Recognition of a DUF1990 protein by a nanobody

The target was a DUF1990 domain-containing protein from a Planctomycetota bacterium.

Target sequence: MPEIVSTYTTRVSGLWSSRHEVALETANGREVQGTLTIERGPLGAVRSGTYRPIKGAVFVFERDPGMVRGQFMMWSESREWIGSTIRFHALRRVIDINTGGKPFKLAPREGFGRGWSLYAPKTGEVARICMPIVGRSARIEVYRKTPYTLLLLAYFLGTQALLESLWPGPTAQKMAAEAV

Starting nanobody sequence: QVQLVESGGGLVQAGGSLRLSCAVSGRTFGISFLGWFRQAPGKEREFVAGIFRSSGKTYVADSAKGRFTISRDNAKNSVYLQMDSLKPEDTALYYCAALVIYSGGGSTYGSSEIYWGQGTQVTVSS

The site spanned several strands and their adjoining loops, from about Glu62 to Pro103 of the target. Residues are numbered sequentially along each chain, not by an antibody scheme. All structures and binding effects described here were computed, not measured. Each trial altered the parent sequence, meaning the best design so far.

1. Carrying I114R, the binder was predicted to be much weaker than the parent sequence. Its CDR3 residue Ile114 had rested against target Trp81, and with arginine no reliable complex emerged. A long, charged side chain probably suited this aromatic contact poorly.

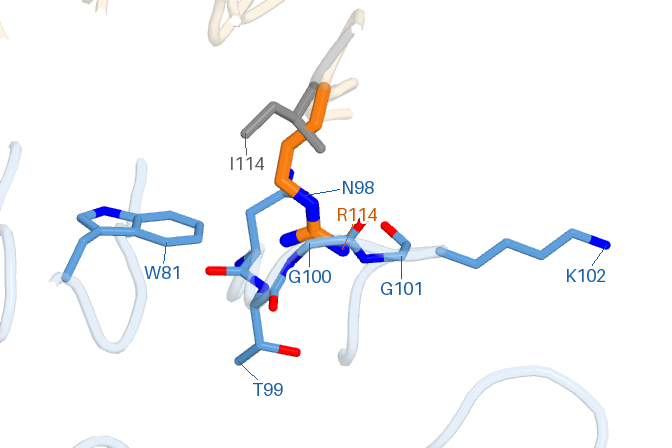
I114R overlaid on the parent pose near target Trp81 and Asn98, with the old side chain gray, the new one orange and target residues blue. These views use one predicted model apiece and draw its polar contacts as dashes; the discussion ignores those that don't recur across predictions.

2. The I114N variant was modelled as a much weaker binder than the parent sequence. It too could not be placed with confidence. Since asparagine is neutral and compact, the likely problem in both trials was the loss of hydrophobic surface against target Trp81.

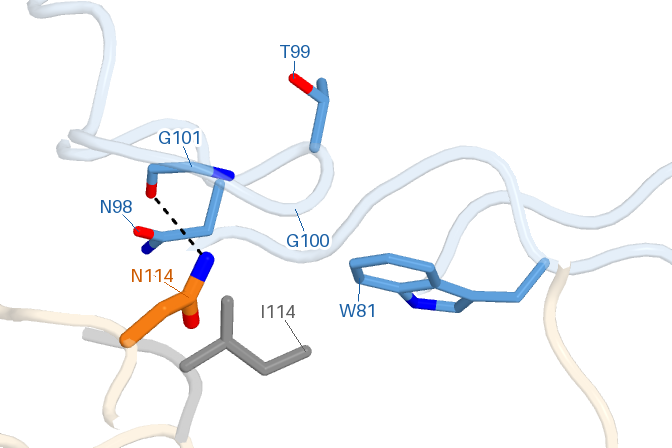
I114N beside target Trp81, Asn98 and Gly100.

3. For this binder, S103P was predicted to help binding, and it was carried forward. In CDR3, Ser103 had grazed target Phe88, whereas proline made no lasting contact. Elsewhere, hydrogen bonds formed from the binder's Gly106 backbone to target Arg92 and from binder Trp116 to the target's Gly100 backbone, while one between binder Ser32 and target Gln71 disappeared. Proline restricts the backbone and may have favored a useful loop shape.

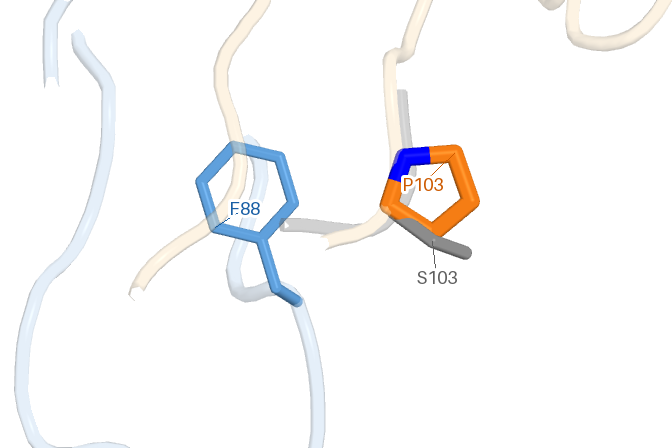
S103P shown with target Phe88.

4. Carrying G104F and Y109W, the binder was expected to be stronger, and it became the parent sequence. In CDR3, Tyr109 had lain against target Val94, Lys174 and Glu178; tryptophan instead met His89 and Arg92, both plausible partners for a broad aromatic ring. Binder Gly104 had brushed target Arg92, but Phe104 had no persistent partner, and binder Gly106 lost its hydrogen bond. Neither mutation could be credited alone.

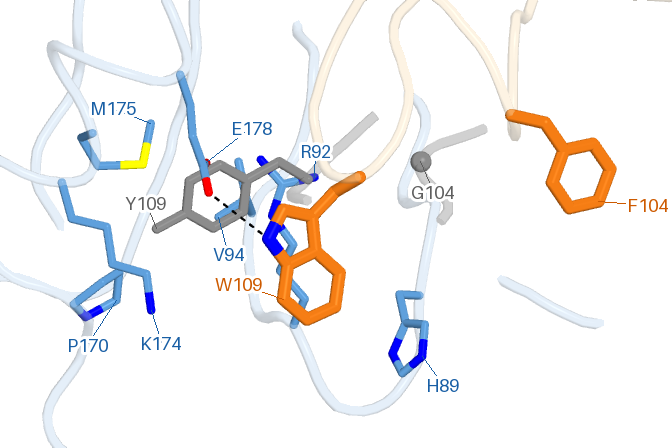
G104F and Y109W with target His89, Arg92, Val94, Lys174 and Glu178.

5. The variant with F29S, F52V and W109Y was computed to bind about as well as the parent sequence, which was retained. Position 29 in CDR1 had no stable contact in either form. In CDR2, Phe52 had pressed against target Asp64 and Met73, which valine scarcely reached, although binder Phe33 gained contact with Met73. Binder Tyr109 kept target Arg92 and exchanged His89 for Val94. The effects may have been small or may have cancelled.

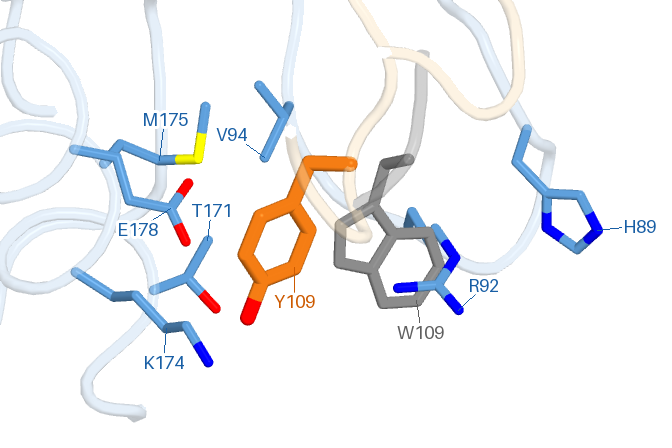
W109Y near target His89, Arg92 and Val94.

6. F52K greatly hindered predicted binding. Lysine formed a salt bridge with target Asp64 in place of the ring's packing on Asp64 and Met73. Other contacts shifted, with binder Phe33 gaining target Met73 and binder Tyr59 and Ser112 losing target Arg79 and Phe88, respectively. The ion pair probably did not repay the cost of stripping water from a charge beside a nonpolar patch.

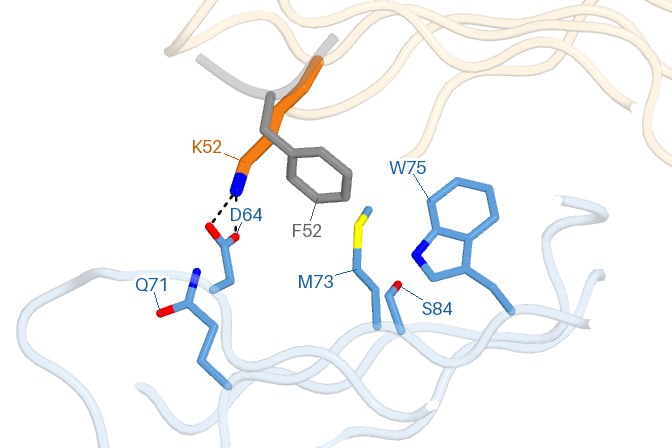
F52K near target Asp64, Met73 and Trp75.

7. Carrying L99Y, the binder was predicted to be far weaker than the parent sequence. Leu99 of CDR3 had fitted against target Ile86 and Asn98, and the variant found no convincing placement. Tyrosine may have been too bulky or polar for this spot on the strands.

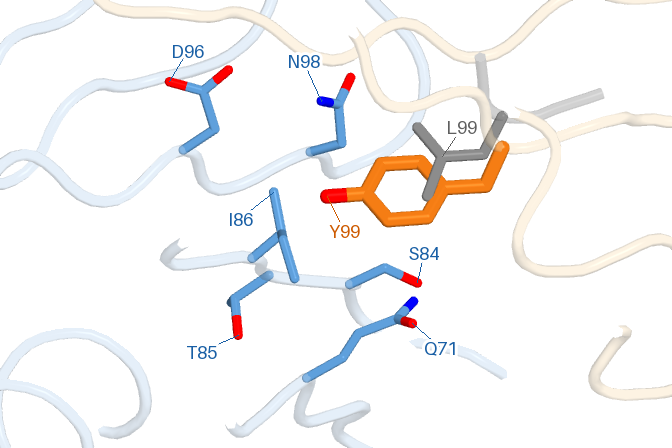
L99Y beside target Ile86 and Asn98.

8. The variant with F52D and S112G was a much weaker binder in the calculations, and its position on the target was uncertain. Aspartate would have brought a like charge toward target Asp64 and removed the ring beside Met73. Ser112 of CDR3 had touched target Phe88 and hydrogen-bonded to Asp96 and Asn98, using a side chain that glycine lacks. Either mutation, or both, could have been responsible.

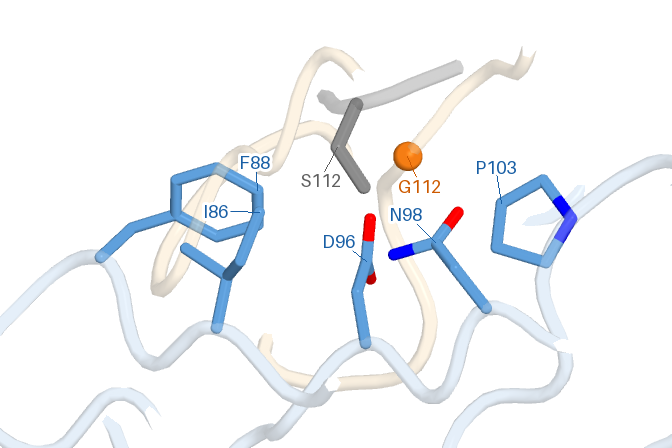
S112G overlaid on the parent pose near target Phe88, Asp96 and Asn98.

9. Together, S111G and E113R were predicted to hinder binding. Binder position 111 still only skimmed target Phe88 and Asp96. Binder Arg113 kept glutamate's light contact with target Asn98 and also approached Lys102 and Pro103. Repulsion from that lysine or a looser CDR3 was possible, but such faint contacts did not settle the cause.

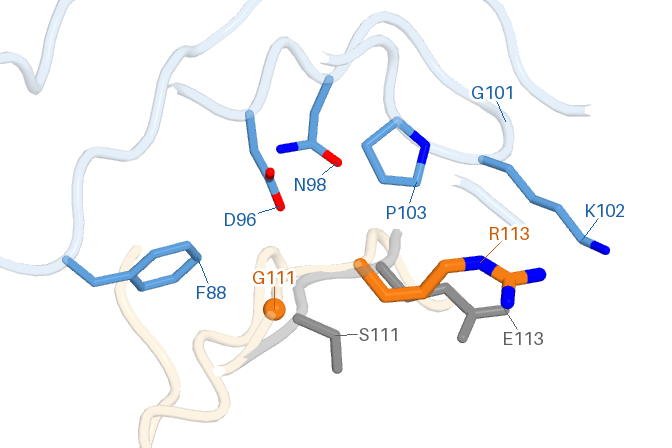
S111G and E113R with target Phe88, Asp96, Asn98 and Lys102.

10. Carrying F104Y, the binder was expected to be weaker than the parent sequence. Its Phe104 had made no consistent contact, and tyrosine only just reached target His89. The contacts did not explain the cost of the added hydroxyl.

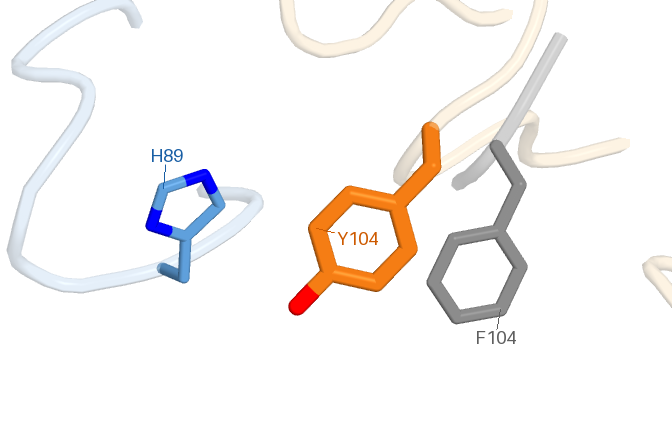
F104Y shown with target His89.

11. The variant with S54D, I101L and S111F was modelled as a far weaker binder, with no dependable bound structure. Ser54 of CDR2 had hydrogen-bonded to target Asp64, which aspartate could repel. In CDR3, leucine altered the branching of a side chain fitted against target Ile86 and Phe88, while Phe111 added bulk where serine had grazed target Phe88 and Asp96. Their separate effects remained unknown.

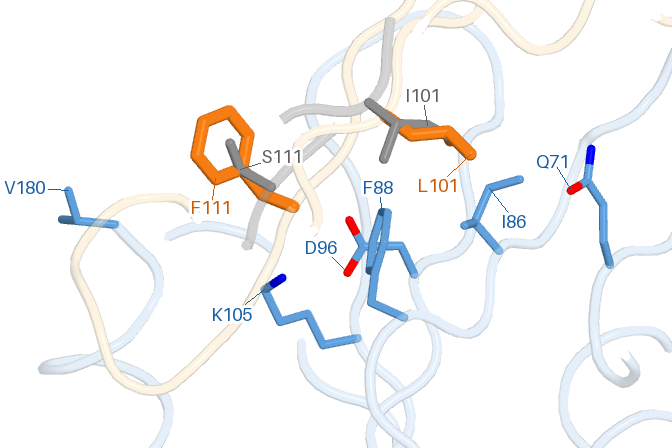
I101L and S111F near target Ile86, Phe88 and Asp96.

12. For this binder, Y59G with S111Y greatly hindered computed binding. Tyr59 of CDR2 had hydrogen-bonded to target Glu62 and covered Met73, Trp75 and Arg79; glycine retained only a trace of contact with Trp75. Binder Tyr111 remained marginal, adding a light touch on target Lys105. Loss of the Tyr59 side chain seemed the likelier cause, though it was not tested alone.

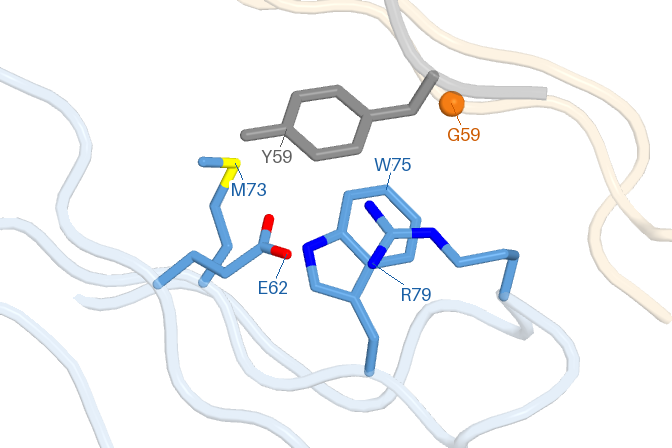
Y59G with target Glu62, Met73, Trp75 and Arg79.

13. Carrying F29S, S32H and F52V, the binder was predicted to be stronger, and it became the parent sequence. In CDR1, Ser32 had hardly reached target Gln71, whereas histidine hydrogen-bonded to Asp64 and lay along Asp64, Gly66 and Met67. Binder Val52 met target Pro65 instead of Asp64 and Met73, binder Tyr59 lost target Arg79, and binder position 29 stayed unengaged. Comparison with trial 5 pointed to histidine's hold on this target loop, although those variants also differed at binder position 109.

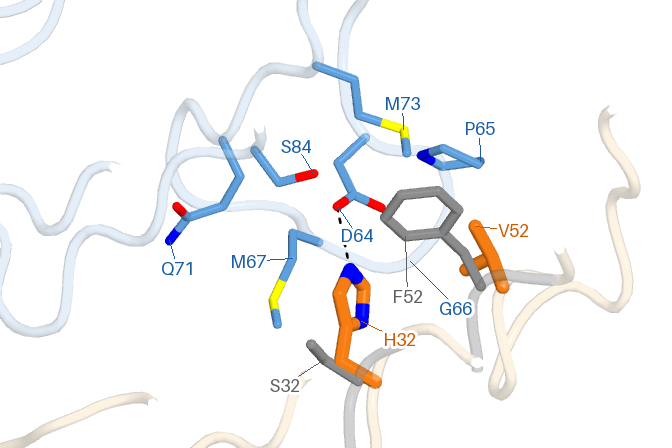
S32H and F52V beside target Asp64, Pro65, Gly66 and Met67.

14. The variant with H32S and S111R was expected to bind much more weakly than the parent sequence. No trustworthy complex was obtained. The mutations removed the histidine that had engaged target Asp64, Gly66 and Met67, and introduced a large cation where serine had skimmed target Phe88 and Asp96. Since serine at binder position 32 had been tolerated in trial 5, the arginine may well have contributed.

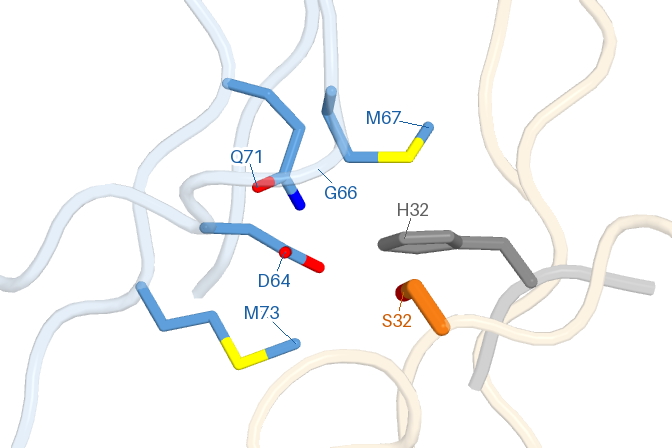
H32S near target Asp64, Gly66 and Met67.

15. L99K with I114L was predicted to hinder binding severely, and left the binder without a well-defined placement. Its Leu99 had contacted target Ile86 and Asn98, and its Ile114 target Trp81, Asn98 and Gly100. Burying a lysine there was probably costly, though the changed branching at position 114 could also have mattered.

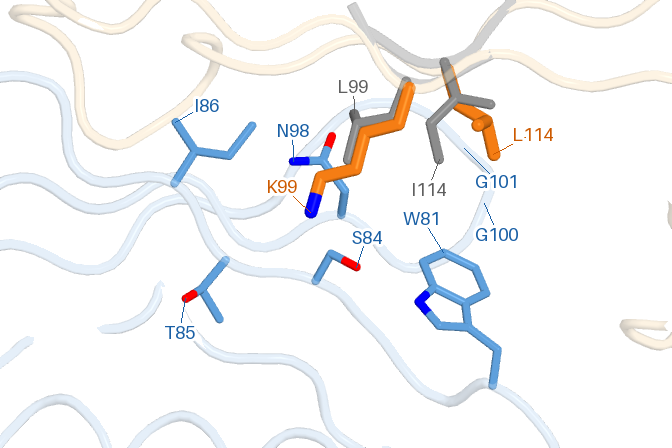
L99K and I114L overlaid on the parent pose near target Trp81, Ile86 and Asn98.

The best design came from trial 13 and was predicted to bind far better than the starting nanobody. It carried F29S, S32H, F52V, S103P, G104F and Y109W.

Final sequence: QVQLVESGGGLVQAGGSLRLSCAVSGRTSGIHFLGWFRQAPGKEREFVAGIVRSSGKTYVADSAKGRFTISRDNAKNSVYLQMDSLKPEDTALYYCAALVIYPFGGSTWGSSEIYWGQGTQVTVSS

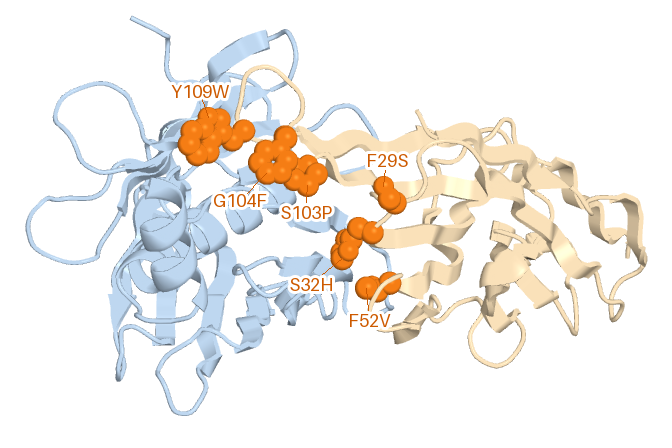
The final complex, with the target pale blue, the binder pale orange and side chains that differ from the start as orange spheres.

The predictions favored a binder that covered the target's nonpolar surface with well-fitted side chains. Aliphatic Leu99, Ile101 and Ile114 of the binder served target Ile86, Phe88 and Trp81, while its aromatic Phe33, Phe37, Phe47 and Tyr59 covered target Met73, Trp75 and Trp81. Hydrogen bonds joined binder His32 to target Asp64, binder Ser112 to target Asp96 and Asn98, and binder Asp62 and Trp116 to the target backbone. In CDR3, the predictions also favored Pro103 and the combination of Phe104 with Trp109, while position 52 in CDR2 accepted phenylalanine or, alongside other mutations, valine.

The clearest things to avoid in the binder were polar or charged residues at 114, tyrosine at 99 and lysine at 52, despite its salt bridge; tyrosine at 104 carried a smaller predicted cost. Removing the hydrogen-bonding side chains at 32, 59 or 112 also appeared unfavorable, although that evidence came only from combined mutations.